# Nanobody substitutions against a bacterial PqqD family protein

The target is a bacterial PqqD family protein.

Target sequence: MKITFSDCVVVPDGVLISQLQQESVILNLESEAYFGLDDVGTRFLTVLTSSDSIAAAYEKLRAEYDVDAEVLRRDILDLVDKLIDQGLLIHT

Starting nanobody, numbered sequentially along the chain: QVQLVESGGGLVQAGDSLRLSCAASGLTLSWYNTGWFRQAPGREREFVASIEKFISTTYGTDSVKGRFAISRDNAKNTMYLQMNSLKPEDTAVYYCAAFRGHIGRPSWDYWGQGTQVTVSS

Here is the predicted structure of the unmutated complex.
């Protein structure tokens, strides 16, 4: 995996996010790929895309969830990897 | 200690509906990839349906598509399998399972004991 905690992630052009209640759908308009996120996944994405880095997002999320630190770190990176693989996020 | 406990199985007629429940303790289901499998006598255990952690999009095997729906209630730490239009071919022991997937190597770490579903014609 080439994503590190110092990287940041952004939603690419042509990708739409629609939130219904606490869940969301992410759609790539060109490829028609889509991904549904539950309440935890939606919060992860919101914090990731509004933070200066994955590390900054991690610090915010660990204050919100009572989960082991290493578990949270891996879960964040796993979600980022999935969304990048689907063309729904890009890293810089 | 992690436990997954299925319930809701039973004997039903073809065309009936049934809802299976999988109650989890010792883990929080929203942080796991979760799914249902089934095993008929003399056959290998086969995949039925799944929900990945953080994901609300579900996957189901072709033979149950349109008839079975998997769902998860994070507040109750329970997942469900709604089975509609049941056929005798759906007769099996149904198992729920959970795993923590990471980097390219998912495995099903926890299994329930199973609940019997029998569909008579």
């Amino acid at each position: 995996m080439k994503i590190t905690f110092s990287d940041c992630v952004v939603v690419p052009d042509g990708v739409l996010i629609s939130q219904l209640q606490q869940e969301s759908v992410i759609l790539n308009l060109e490829s028609e790929a889509y991904f549904g996120l539950d309440d935890v996944g939606t919060r992860f994405l919101t914090v990731l895309t509004s933070s200066d880095s994955i590390a900054a997002a991690y610090e915010k999320l660990r204050a919100e969830y009572d989960v082991d630190a290493e578990v949270l770190r891996r879960d964040i990176l796993d979600l980022v990897d999935k969304l990048i693989d689907q063309g729904l996020l890009i890293h810089t | 200690q992690v436990q997954l406990v299925e319930s809701g199985g039973g004997l039903v007629q073809a065309g009936d509906s049934l809802r299976l429940s999988c109650a989890a303790s010792g883990l929080t289901l929203s942080w796991y990839n979760t799914g249902w499998f089934r095993q008929a006598p003399g056959r290998e255990r086969e995949f039925v349906a799944s929900i990945e952690k953080f994901i609300s999009t579900t996957y189901g095997t072709d033979s149950v598509k349109g008839r079975f729906a998997i769902s998860r209630d994070n507040a109750k730490n329970t997942m469900y399998l709604q089975m509609n239009s049941l056929k005798p071919e759906d007769t099996a022991v149904y198992y729920c399972a959970a795993f923590r997937g990471h980097i390219g190597r998912p495995s099903w770490d926890y299994w329930g004991q199973g609940t019997q579903v029998t569909v008579s014609s």

All structures and binding outcomes here come from computational prediction, not from measurement.

## S56T + G101E

In the starting nanobody, CDR2 residue S56 pairs backbone to backbone with target G36 and hydrogen-bonds to the L37 backbone, while G101 in CDR3 has no stable contact. With both substitutions, computed binding goes up, and this candidate becomes the template, the design on which further substitutions are made.

T56 keeps the pairing, bonds to the backbone of target G36 in place of L37, and adds packing against D38; binder T57 loses its bond to G36. Since E101 makes no lasting contact, threonine's extra methyl group is a plausible cause, though it is not tested alone.

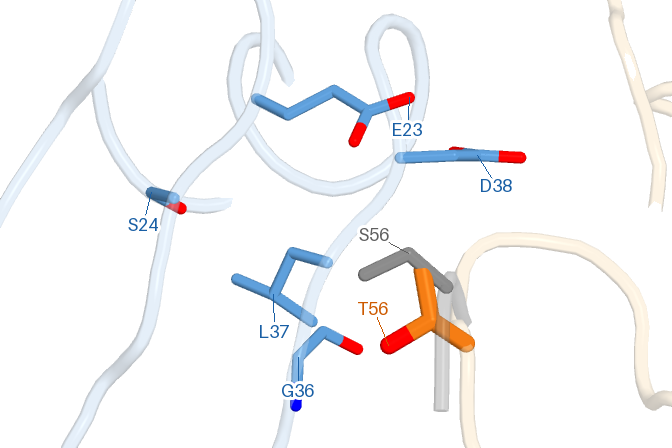
S56T beside target G36, L37 and D38, with the old side chain in gray, the new one in orange and target residues in blue. Here and below, any dashes link polar atoms that lie close in one sampled model; a bond that most other predictions lack is treated as absent in the text.

## S30D + E52R

S30 in CDR1 only grazes target D38 and V40, and E52 in CDR2 forms a salt bridge with target K82. The candidate scores far below the template and cannot be placed reliably on the target. Charge repulsion could act at either site, since aspartate would approach D38 and arginine would face K82.

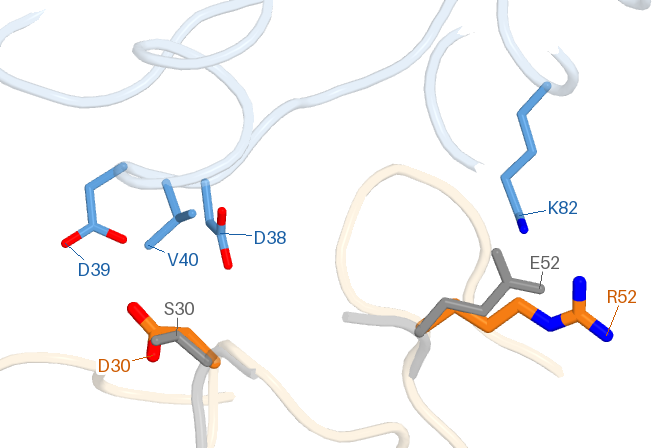
S30D + E52R laid onto the template's pose, near target D38, D39, V40 and K82.

## I55F

I55 in CDR2 rests against target F35. Phenylalanine here is expected to enhance affinity and is carried forward. The ring retains F35 and also reaches target L37, L79 and K82, suggesting that it covers a largely nonpolar patch better than the β-branched isoleucine does.

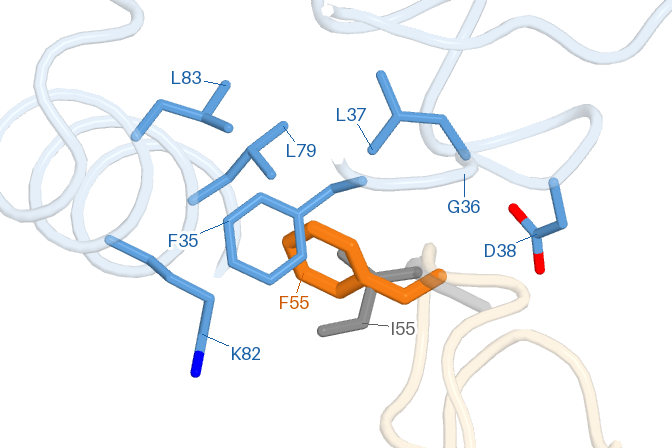
I55F among target F35, L37, L79 and K82.

## K53R + R105G

K53 in CDR2 makes a salt bridge with target D75, whereas R105 in CDR3 has no steady partner on the target. Computed binding goes down sharply, so the template stands.

R53 bridges to both target D75 and D78, binder W31 gains contact with target L72, and G105 stays out of the interface. These contacts do not explain the loss, and either substitution could be responsible.

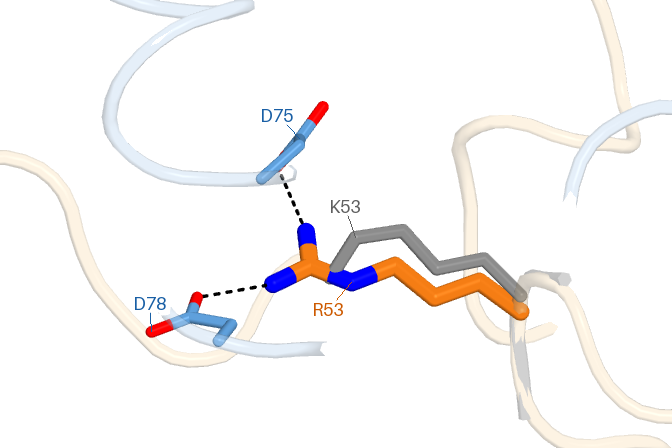
K53R facing target D75 and D78.

## E52A

Binder E52 both lies against target K82 and pairs with its charge. The alanine candidate is a much poorer predicted binder than the template.

A52 still touches K82 but cannot form the salt bridge, which is the likely cost. Binder N74 also loses its hydrogen bond to target D39. New links from binder S30 and K53 to target D38 and D78, respectively, do not compensate.

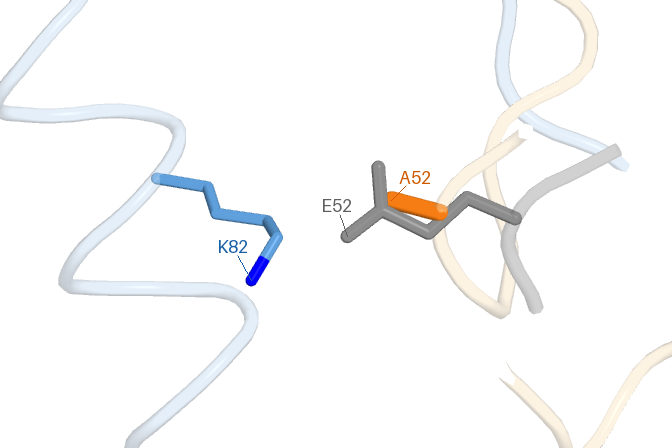
E52A next to target K82.

## W31F

W31 in CDR1 sits against target V40, F44, Y65 and V67. With phenylalanine, the candidate scores above the template and replaces it.

F31 keeps F44, Y65 and V67, while binder S30 takes up the contact with V40 and binder T56 adds packing against target L37. The smaller ring may preserve the aromatic contacts while letting the loops settle more closely.

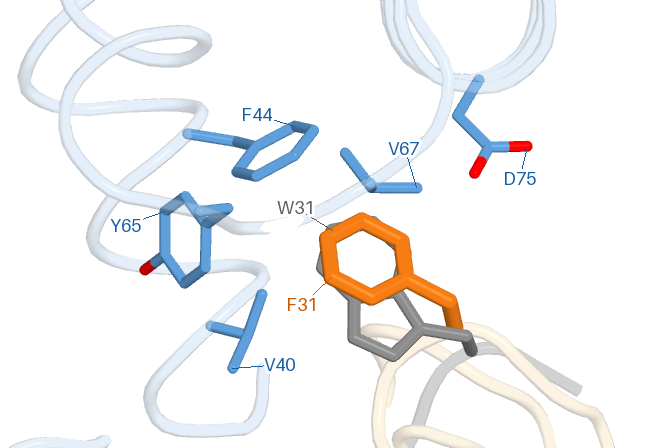
W31F with target V40, F44, Y65 and V67.

## F54H + T56S

F54 in CDR2 shares a backbone hydrogen bond with target D38 and contacts V40, G41, F44 and D75. Binder T56 bonds to target G36 and lies along G36, L37 and D38. Together, the substitutions are expected to reduce affinity greatly.

H54 keeps the old contacts and adds a hydrogen bond to target D75, but binder R100 loses its salt bridge to that residue. S56 retains only backbone pairing and packing with G36. Despite gains elsewhere, a more polar ring, the missing methyl group or both may weaken the fit.

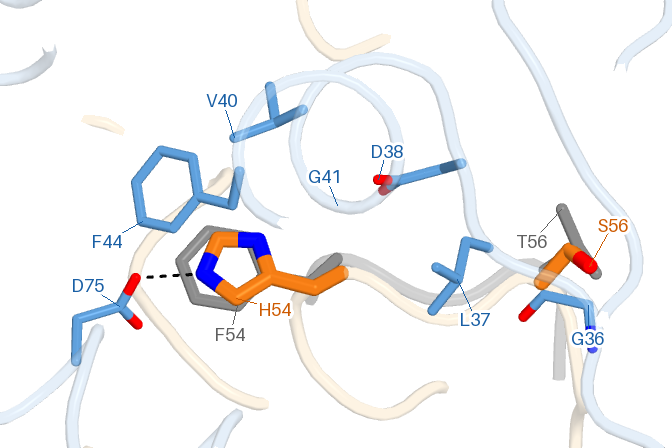
F54H + T56S near target G36, D38, V40, F44 and D75.

## K53H + F55Y

Binder K53 pairs with target D75, and binder F55 covers target F35, L37, L79 and K82. This candidate scores far below the template, and no dependable bound arrangement emerges. A mostly neutral histidine would probably give up the salt bridge, while tyrosine brings a hydroxyl to a nonpolar patch; this pair alone cannot separate the effects.

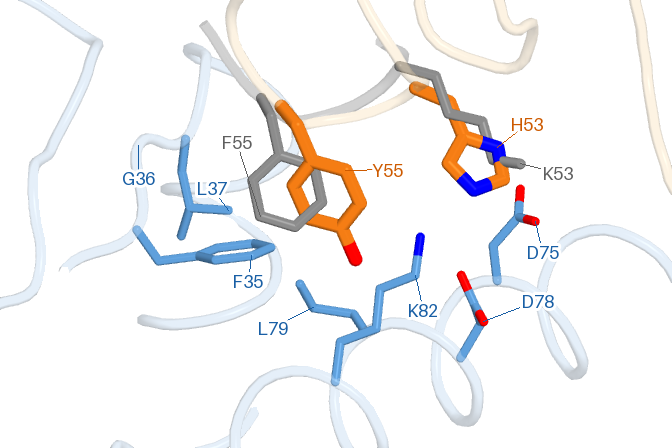
K53H + F55Y with target F35, L37, D75, L79 and K82.

## F31L

The ring of binder F31 meets target F44, Y65 and V67. With leucine, computed binding goes down steeply. L31 holds only V67, so losing the two aromatic partners probably outweighs the new contacts of binder F54 with target L79 and binder N74 with target D39.

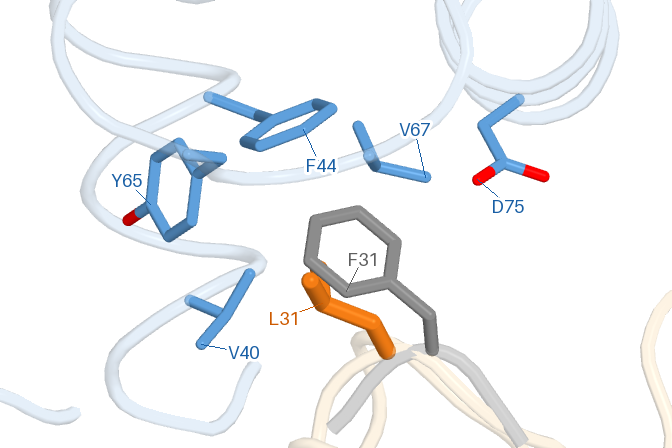
F31L beside target F44, Y65 and V67.

## F55Y

Tyrosine is now tried alone in place of binder F55, which contacts target F35, L37, L79 and K82. The result is a poorer predicted binder. Y55 touches the same residues, so the contacts give no clear reason. One possibility is that its hydroxyl sheds water without finding a hydrogen-bond partner.

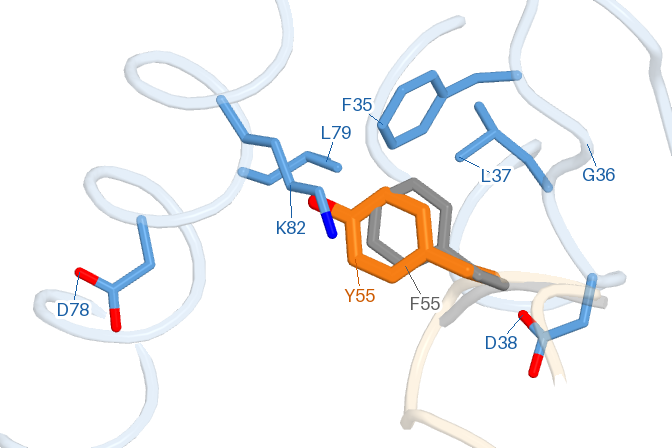
F55Y against target F35, L37, L79 and K82.

## S30L

In the template, S30 lies against target V40. Leucine at this position is expected to reduce affinity. L30 still touches V40, but binder F31 loses target F44, and framework R72 loses its salt bridge to target D38. The bulkier side chain appears to push neighboring contacts out of place.

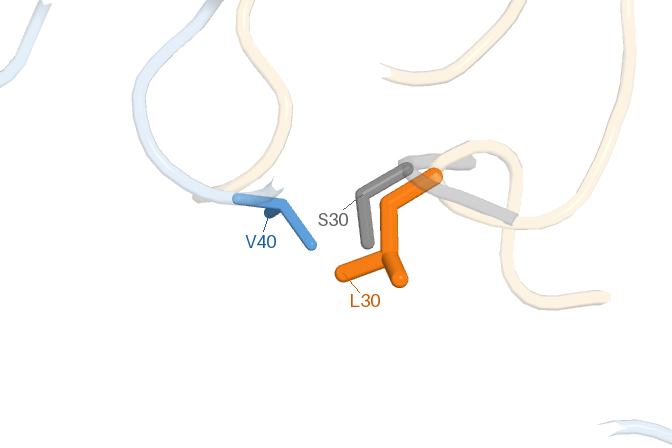
S30L next to target V40.

## F31M + F54Y

Both binder phenylalanines touch target F44, with F31 also meeting Y65 and V67, and F54 meeting V40, G41 and D75. The double substitution yields a far poorer predicted binder.

M31 loses F44. Y54 keeps the backbone bond to target D38 and gains a hydrogen bond to D75, but no longer contacts G41. Looser nonpolar packing at either position could account for the drop.

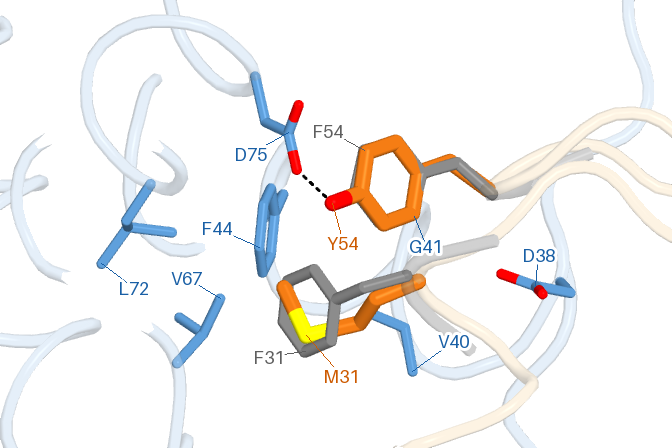
F31M + F54Y among target V40, G41, F44, V67 and D75.

## T34L + E52A

T34 in CDR1 has no persistent target contact, while binder E52 supplies the salt bridge to target K82. The candidate scores far below the template. Neither new side chain engages the target steadily. Given the result for E52A alone, the lost charge pair is probably enough to explain this, and the effect of T34L remains unknown.

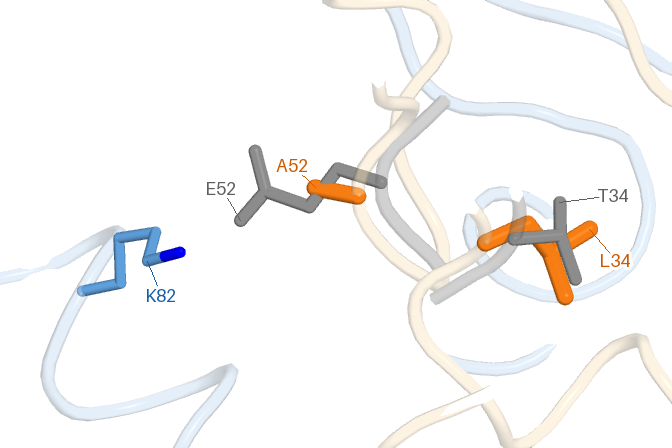
T34L + E52A, shown with target K82.

## F54G

Binder F54 bonds through its backbone to target D38 and sets its ring against V40, G41, F44 and D75. On substitution with glycine, computed binding goes down by a wide margin. The nanobody's placement becomes uncertain, probably because glycine removes the ring's packing and makes CDR2 more flexible.

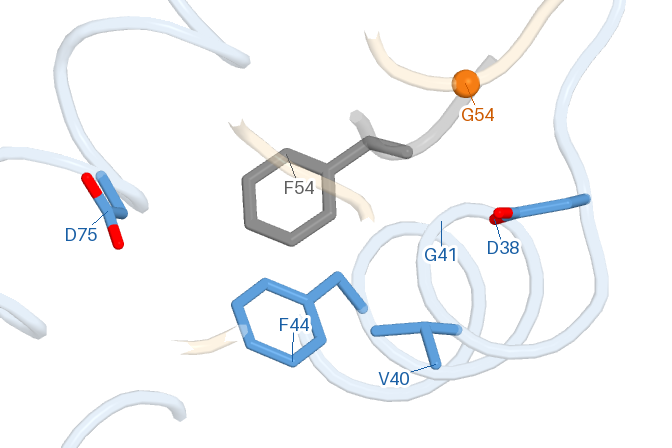
F54G with target D38, V40, G41, F44 and D75.

## F55L

Binder F55 spans target F35, L37, L79 and K82. The leucine candidate scores about level with the template, which keeps phenylalanine. L55 touches only F35 and L37. Since the original isoleucine reaches just F35, nonpolar contact with L37 may matter more here than aromaticity or the reach to L79 and K82.

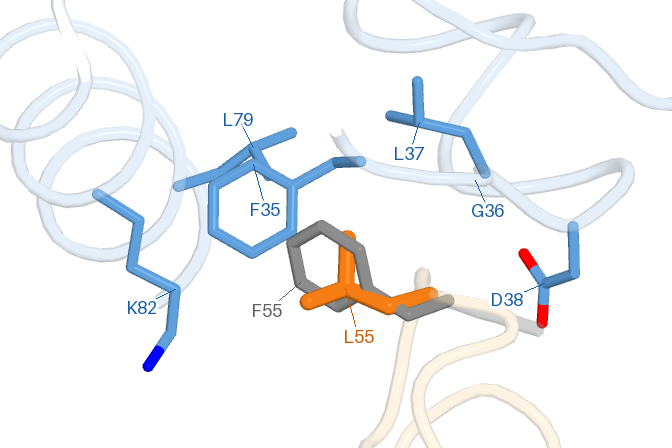
F55L near target F35, L37, L79 and K82.

## F31G

This substitution removes the binder side chain that contacts target F44, Y65 and V67. It is expected to reduce affinity substantially.

G31 merely brushes target D75, and binder T56 loses target L37. Binder F54 and F55 pick up target L79 and L83, respectively, but apparently cannot make up for the uncovered aromatic patch.

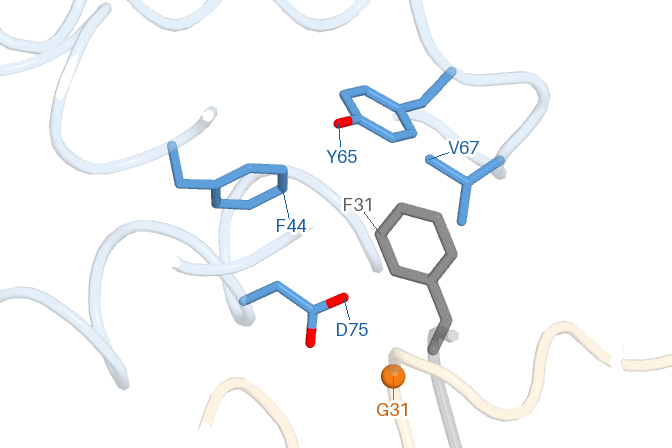
F31G with target F44, Y65, V67 and D75.

## F31D

Aspartate next replaces binder F31 opposite target F44, Y65 and V67. The candidate is a much poorer predicted binder, and modelling yields no trustworthy complex. A carboxylate is probably ill suited to this hydrophobic surface and may also be repelled by nearby target D75.

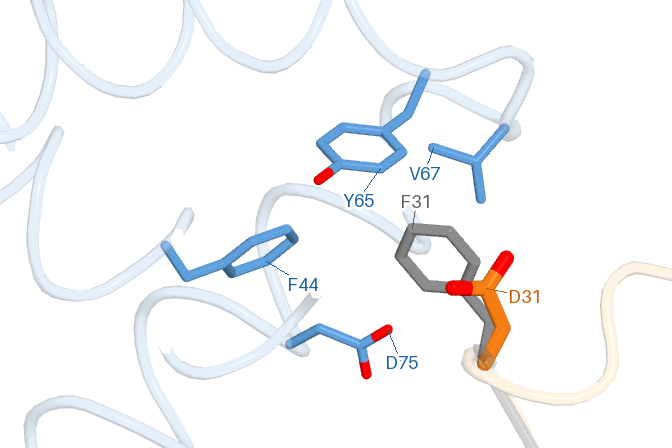
F31D superimposed on the template's pose, beside target F44, Y65, V67 and D75.

## F54N

Asparagine takes the place of binder F54, whose ring touches target V40, G41, F44 and D75. Computed binding goes down markedly, and the bound position is left unresolved. As with glycine, a likely reason is that the new residue cannot fill the largely nonpolar space occupied by the ring.

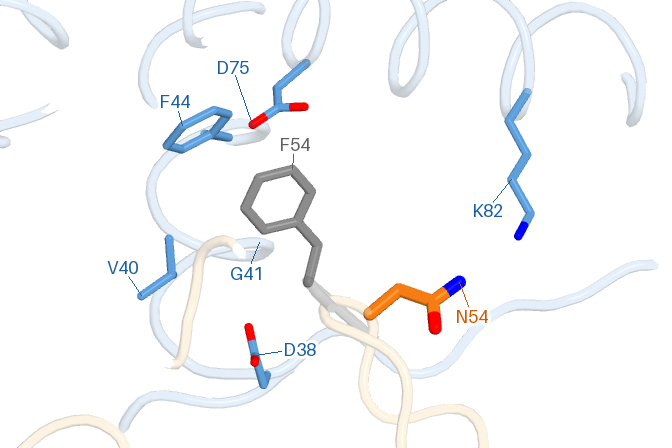
F54N laid onto the template's pose, with target D38, V40, G41, F44 and D75.

## S30A

Binder S30 contacts target V40, and alanine removes its hydroxyl. The candidate scores above the template, and the substitution is kept. A30 touches the same valine, so the contacts alone do not explain the gain. A small nonpolar group may suit V40 better than serine does, without the crowding inferred for leucine.

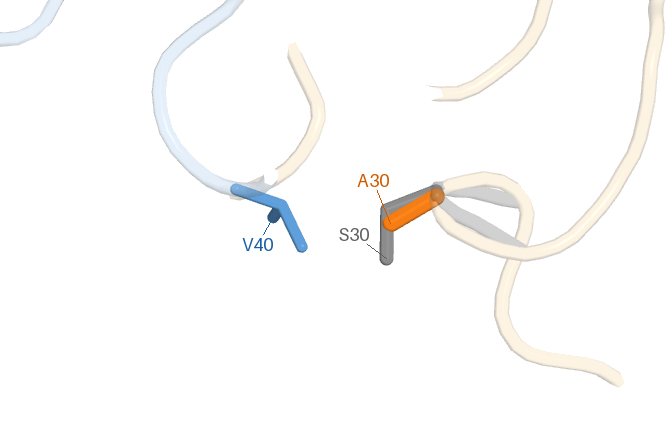
S30A next to target V40.

## Final design: S30A + W31F + I55F + S56T + G101E

The best design overall has this sequence: QVQLVESGGGLVQAGDSLRLSCAASGLTLAFYNTGWFRQAPGREREFVASIEKFFTTTYGTDSVKGRFAISRDNAKNTMYLQMNSLKPEDTAVYYCAAFREHIGRPSWDYWGQGTQVTVSS

It is a far better predicted binder than the starting nanobody, and its interface is modelled with confidence.

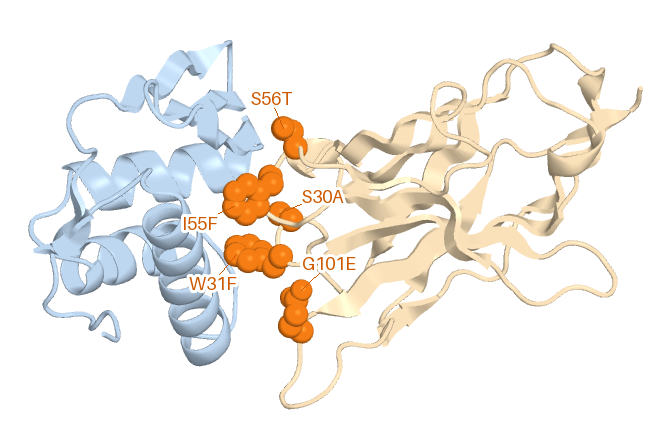
The final complex, with the target in pale blue, the binder in pale orange and side chains that differ from the start as orange spheres.

## What the predictions favor

The predictions favor a CDR2 that pairs its backbone with target G36 and D38 and presents nonpolar side chains alongside. Binder position 54 does best with phenylalanine against target V40, G41 and F44. Position 55 takes phenylalanine or leucine, both reaching target F35 and L37. Threonine appears suitable at 56, although it is only tested alongside other substitutions. In CDR1, phenylalanine is preferred at 31, facing target F44, Y65 and V67, and alanine at 30, facing V40.

Complementary charges surround this core. Binder E52 pairs with target K82 and has the clearest support. Binder R72 and R100 pair with target D38 and D75, and binder N74 hydrogen-bonds to D38 and D39, though none of these three is varied. Binder K53 is prudent to keep: it has no steady contact in the final model, but both candidates that alter it score far lower.

The changes to avoid are removing the negative charge at 52, placing small or polar residues at 54, giving up the aromatic ring at 31, adding bulk at 30 and adding a hydroxyl at 55. An extra hydrogen bond or salt bridge to target D75 or D78 does not by itself signal better predicted binding.